# Designing a minibinder for an MD-2-related lipid-recognition protein

The target is an MD-2-related lipid-recognition protein-like sequence from Apocrita.

Target sequence: MPSIPIPSPYLSGLSALVFSLTSYHLTPRHATRMTSSSILFFATILLTVNADVVQWKPCPTEPNTPSFCEINEVRVNPCKEAAQGKACNLKKGEDAKISFDFTPKFTSSKLESRAYWANQLVDLPLMGMKTDACKDGTACPINKDAKNTYTINLPISKKYPVRPFDVKWKLWNVEKEEEACCFIFQIKLVK

Starting binder sequence: MKFRYTLDEMLDILEKEAGKEKFEEMEDLDKIKDYVKKKLKEGIEDEELREFYAEFLILIEMFEQ

Predicted complex (target, then binder):
Amino acid sequence: MPSIPIPSPYLSGLSALVFSLTSYHLTPRHATRMTSSSILFFATILLTVNADVVQWKPCPTEPNTPSFCEINEVRVNPCKEAAQGKACNLKKGEDAKISFDFTPKFTSSKLESRAYWANQLVDLPLMGMKTDACKDGTACPINKDAKNTYTINLPISKKYPVRPFDVKWKLWNVEKEEEACCFIFQIKLVK
Amino acid sequence: MKFRYTLDEMLDILEKEAGKEKFEEMEDLDKIKDYVKKKLKEGIEDEELREFYAEFLILIEMFEQ
């Protein structure tokens, strides 16, 4: 039975892989002598976190749904909170810059993109963003298995309430809408 | 669940109904919820407006989970 690889919701960048390598090096018989080395490895790992790279999770999928896209990295600016692994504080009424790297399992010359205010039960589209991704987000055509970058400014309405929001982002082939990239990240809207 | 309005549309309608000054006082979701509950409790004769406020309350409560 072929299985679709399930993306781990705990993988936001390379943090989990680095922890595995650190644990491998911490098993010598002289554990007390290696305590300083363990602390240095931990500190080094923490210092490699990029300030605009944010944690994200894959969109929920129904059973037997094939994966059409790998999300390699998600970046938000401004987001000083990313260095601490926390949700970005975004001021309402100001633009945020959203960028992500993706590797599609499809080829397309017609892409659309949209962000949504999301929770477990509903996705409500954000209005006011540009949705033609070939014109305003990435270079088209995109090719199967080739890494690409999407970048856009997202206007944030002054009318939104101050609170945490989950933002779902979709990018899809207009001619075959199941061929899509999708991820979720959290922000906090502030004054 | 299916909503007739986007969040942007709901906030625009709320601003029109409450007036700009009252809307600006409702800067967080708790204040919006309190206002919506108050309006529903007072009773709303217009069916479309009543449905709007009821739908908005459901959406707010979903975002609180």

Nothing here was measured experimentally: all structures and binding effects are computational predictions.

## 1. L11I

The mutation L11I gives a much poorer predicted binder than the starting design. In that parent, L11 sits in the binder's first helix and rests against target K159 and Y160. With isoleucine, the model finds no reliable placement for the binder, so there are no new contacts to compare.

The two side chains are equally large and both hydrophobic, but isoleucine branches at the β-carbon, next to the backbone. This suggests that shape matters here. The starting design remains the parent.

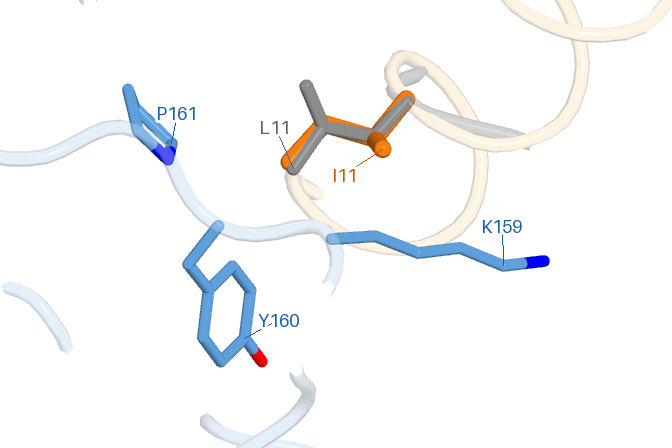
L11I beside target K159, Y160 and P161, with the old side chain in gray, the new one in orange and target residues in blue. In every panel, a dashed line is a polar contact in that particular model; the text counts only contacts that most of the models share.

## 2. F63Y + E64Q

With F63Y + E64Q, both in the binder's fourth helix, the design ranks lower. F63 lies against target W117, L124, R163 and F165, and its backbone hydrogen-bonds to R163. Tyrosine adds a hydrogen bond to the W117 backbone and keeps the other interactions, except that with L124. Position 64 only grazes R163, whether it is glutamate or glutamine.

The cost could come from a hydroxyl in a largely nonpolar patch or from removing a negative charge near arginine. This design cannot separate the two, and neither mutation is kept.

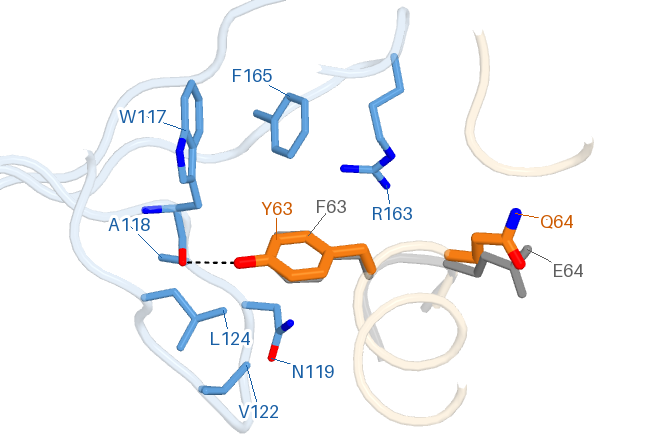
F63Y + E64Q with nearby target residues, including W117, L124, R163 and F165.

## 3. K41A

K41A is predicted to be advantageous. Position 41 is in the binder's third helix, and neither lysine nor alanine makes a lasting contact with the target, so the interface does not explain the gain. Alanine favors helices and may help the binder hold its fold, but that is conjecture. This design becomes the parent.

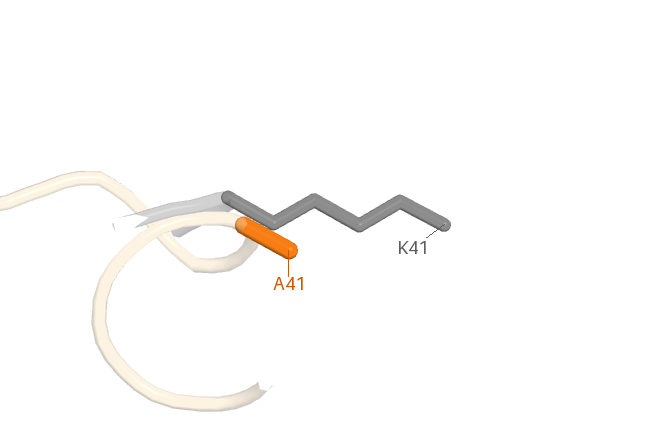
K41A, with no target residue close enough to be drawn.

## 4. L7F

Introducing L7F into the first helix yields a better predicted binder. Leucine touches target W117, Y160 and F165, an aromatic cluster. Phenylalanine keeps these partners and also reaches P161. Elsewhere, binder E27 now lies against target K191 and binder I32 against P161, while binder F63 loses touch with L124.

A broad, flat ring plausibly fills this site better than leucine, since aromatic side chains pack well with one another and with proline. L7F joins K41A in the parent.

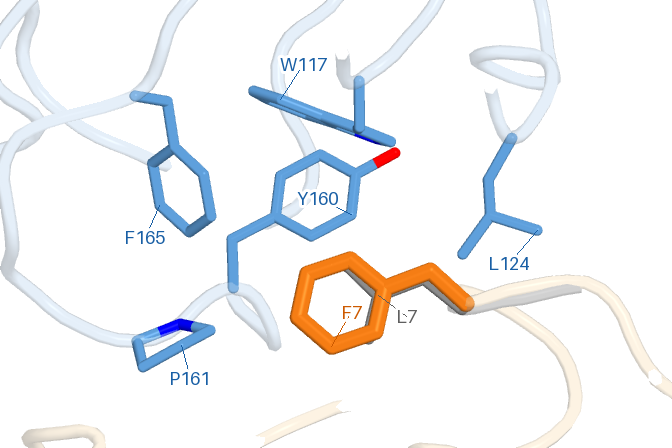
L7F among target W117, L124, Y160, P161 and F165.

## 5. F63Y

F63Y, now on its own, is predicted to be strongly damaging. Like phenylalanine, tyrosine contacts target W117 and F165 and makes the backbone hydrogen bond to R163. It adds contact with N119 and a hydrogen bond to the W117 backbone. However, the packing of binder E27 on K191 and of binder I32 on P161, both gained with L7F, disappears.

An extra hydrogen bond need not be a net gain, because the hydroxyl must give up water and be positioned precisely. Accommodating it may shift the binder at the expense of other contacts. The parent keeps F63.

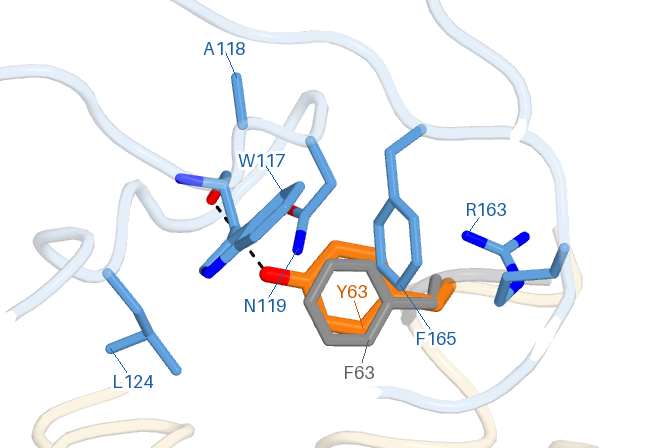
F63Y with surrounding target residues, including W117, N119, R163 and F165.

## 6. F23Y

The F23Y design ranks below the parent. F23, in the binder's second helix, leans on target K159. Tyrosine preserves this contact and hydrogen-bonds to the K159 backbone, and binder D28 gains contact with V162. Meanwhile, binder F7 loses Y160 and binder L11 loses K159.

The likely reading is that a new polar interaction does not repay looser hydrophobic packing along the first helix. The mutation is dropped.

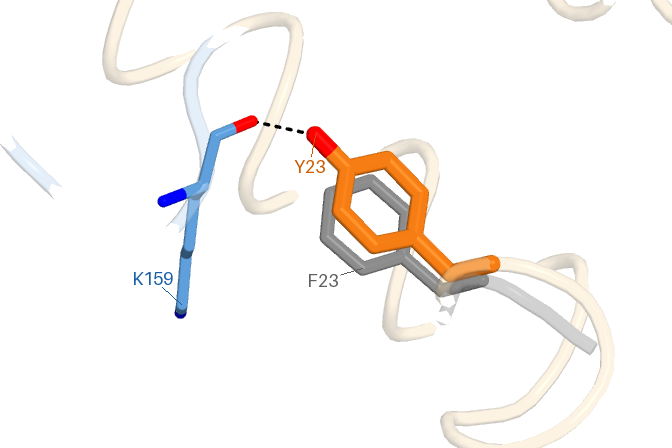
F23Y next to target K159.

## 7. I32L

I32L is predicted to be tolerated, with no clear change in rank. Either side chain reaches from the third helix to target P161, although with leucine the nearby binder L29 no longer touches that proline.

Swapping these isomers matters much less here than at position 11, perhaps because the contact with P161 needs only a nonpolar surface of about this size. Without a gain, the parent retains I32.

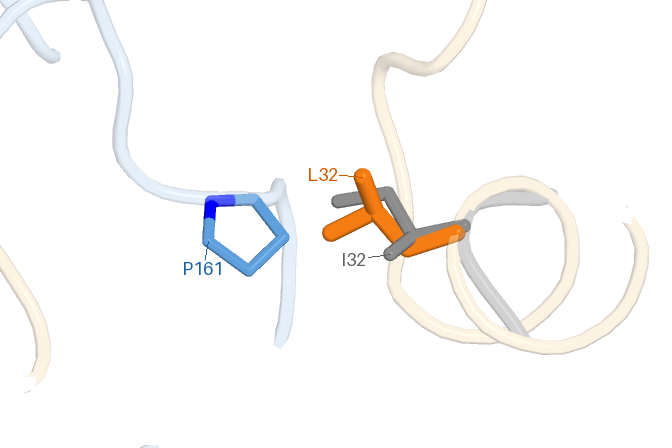
I32L next to target P161.

## 8. D28L

A far lower rank follows from D28L. In the parent, D28 lies in the loop before the third helix and only brushes target P161 and V162. The leucine variant has no dependable bound arrangement.

Such slight contacts do not account for so large an effect. Aspartate often stabilizes turns and caps the start of a helix, which leucine's side chain cannot do. D28 may therefore help position its binder neighbors: E27, whose backbone hydrogen-bonds to that of V162, and L29. The aspartate stays.

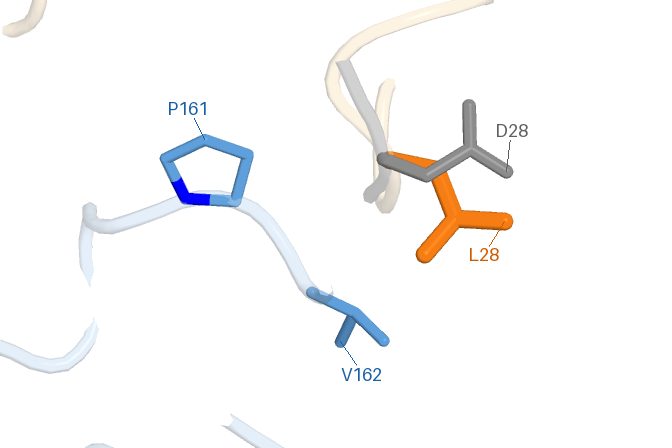
D28L near target P161 and V162, with the variant laid onto the parent's pose.

## 9. F63W

F63W ranks about level with the parent. Tryptophan maintains the contacts with target W117 and F165 and extends to N119, but the backbone hydrogen bond to R163 is lost.

Since a larger ring is tolerated, bulk alone is unlikely to explain the result with tyrosine. The hydroxyl at the tip of its ring is the more probable cause. Tryptophan offers no predicted advantage, so F63 remains.

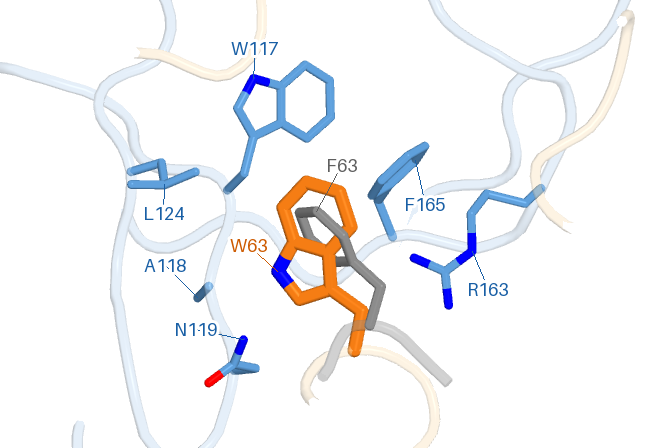
F63W with surrounding target residues, including W117, N119, R163 and F165.

## 10. K20E

The mutation K20E leaves predicted binding essentially unchanged. Position 20, in the second helix, has no persistent target contact before or after the charge reversal. Both residues are well suited to solvent, so the result is consistent with an exposed site that contributes little to recognition. The parent is unchanged.

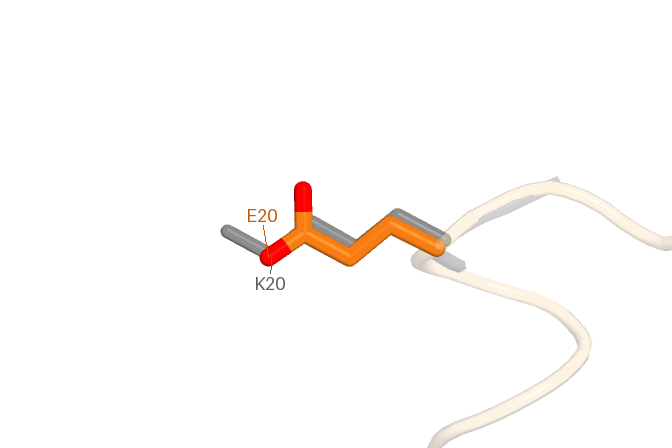
K20E, with no target residue near enough to be shown.

## 11. D12W

D12W makes the design a much poorer predicted binder. In the parent, D12 projects from the first helix and forms a salt bridge with target K159. With tryptophan, the binder cannot be placed with confidence.

Tryptophan cannot pair with the lysine's charge as aspartate does, and it is far bulkier. Either the missing charge or crowding could be responsible. D12 is retained.

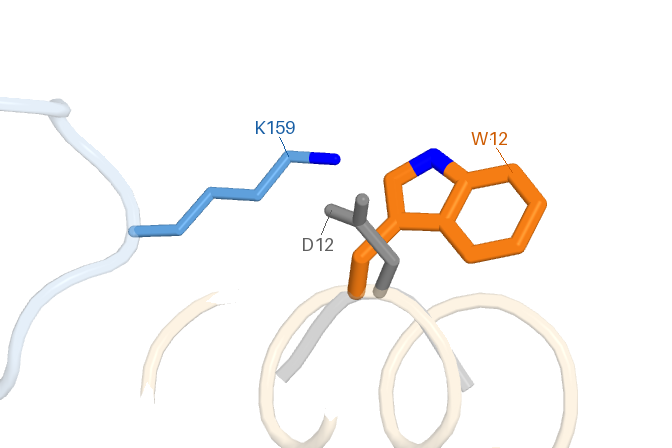
D12W near target K159, with the variant superimposed on the parent's pose.

## 12. K38M + M62A

Together, K38M + M62A rank higher than the parent. Position 38, in the third helix, stays out of regular contact with the target. In the fourth helix, M62 touches target L121, while the smaller alanine touches both L121 and N119. Binder F3 also gains contact with L121.

A short side chain may let this end of the helix settle closer to the target, and methionine at 38 might benefit the binder's own fold. Neither mutation is tested alone, so the credit belongs to the pair. Both enter the parent.

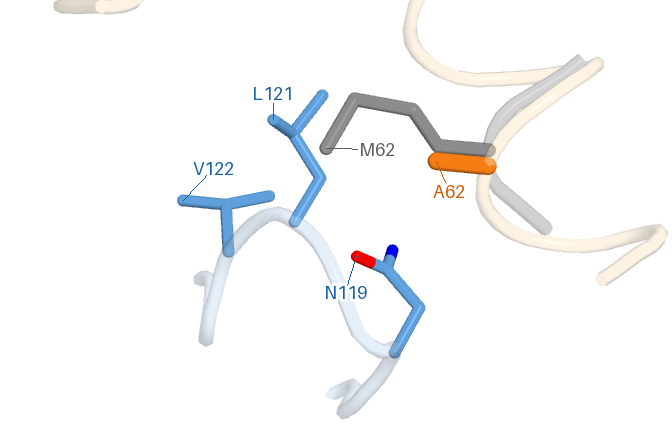
M62A beside target N119, L121 and V122.

## 13. E64K

E64K is predicted to be damaging. Near the end of the fourth helix, E64 makes only glancing contact with target R163. K64 forms a backbone hydrogen bond to that arginine, while binder L11 loses the contact it has with P161 in the current parent.

A backbone bond does not require a lysine side chain, and the mutation puts a positive charge near another. Less favorable electrostatics is a reasonable inference, and it would also fit design 2, which removes the same negative charge. The parent keeps E64.

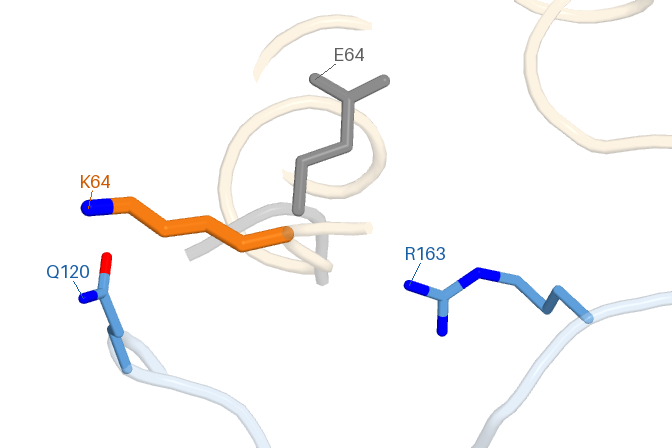
E64K near target Q120 and R163.

## 14. I32L + A62T

The combination I32L + A62T gives a poorer predicted binder. Position 32 still meets target P161. T62 keeps the contact with L121 and hydrogen-bonds to N119, where alanine simply packs. Binder M1 gains V122 and binder F63 regains L124, but F3 loses L121 and L11 loses P161.

Because I32L is tolerated in an earlier parent, suspicion falls on threonine, which is β-branched and less favorable in helices than alanine. Its effect is not isolated, however. Neither mutation is carried forward.

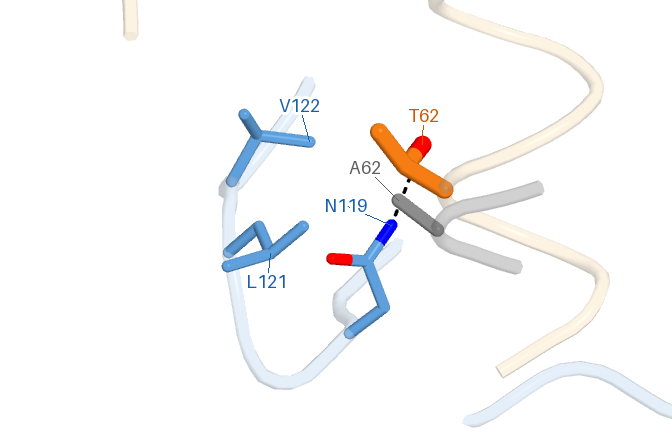
A62T beside target N119, L121 and V122.

## 15. L11T + F63Y

With L11T + F63Y, the design ranks far below the parent. Before the change, L11 covers target K159, Y160 and P161, while F63 contacts W117 and F165 and hydrogen-bonds to R163 through its backbone. Afterwards, no trustworthy complex is predicted.

Threonine shares isoleucine's β-branching and is also smaller and more polar, so it may suit position 11 poorly. Yet F63Y alone is strongly damaging in an earlier parent, so threonine's share is unknown. Both mutations are discarded.

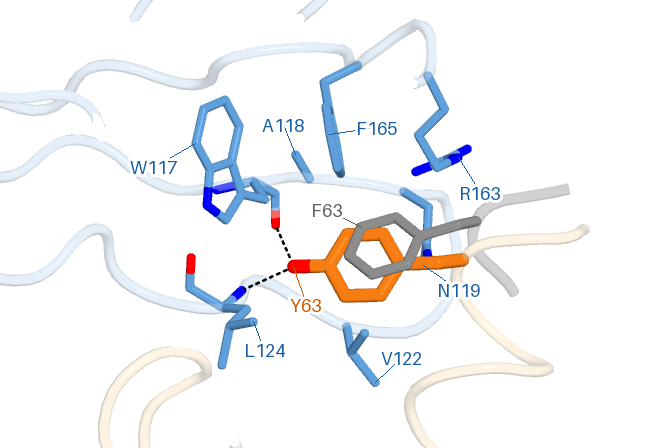
F63Y with surrounding target residues, including W117, L124, R163 and F165.

## What the predictions favor

The best design overall is design 12, which carries L7F + K38M + K41A + M62A. It is a much better predicted binder than the starting design, and its interface is modelled with confidence.

Final binder sequence: MKFRYTFDEMLDILEKEAGKEKFEEMEDLDKIKDYVKMKLAEGIEDEELREFYAEFLILIEAFEQ

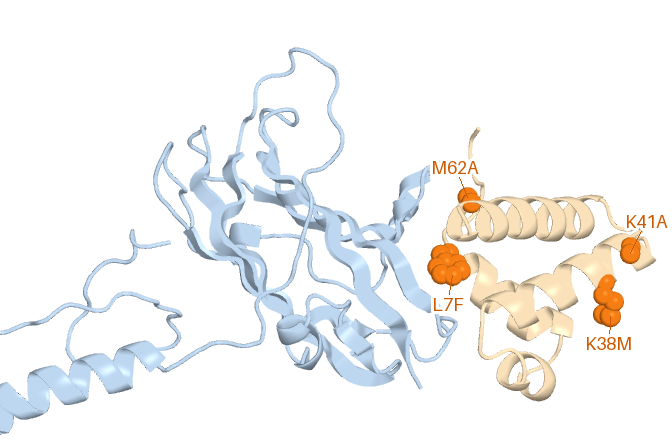
The final complex, with the target in pale blue, the binder in pale orange and side chains that differ from the start as orange spheres.

The predictions favor close nonpolar packing on target W117, Y160, P161 and F165. Binder position 7 does better with phenylalanine than leucine, position 11 prefers leucine, and position 63 accepts phenylalanine or tryptophan. Either isoleucine or leucine serves at 32. Binder F3, T6, L29 and L59 extend the packed surface, though they are not varied here.

Polar interactions border this patch. Target K159 pairs with binder D12 and E15 and is flanked by F23. Binder D8 hydrogen-bonds to Y160, and E27 engages both the V162 backbone and K191. Among the acidic residues tested, the predictions support keeping D12, D28 and E64. They also favor alanine at 62 together with methionine at 38, and alanine at 41, although 38 and 41 lie off the interface.

The changes to avoid are β-branching at 11, tyrosine at 23 or 63, a large hydrophobic residue in place of D12 or D28, lysine at 64 and possibly threonine at 62. Every mutation here that adds a hydrogen bond appears in a lower-ranking design that also loses packing, so the predictions favor preserving the hydrophobic fit over adding polar contacts.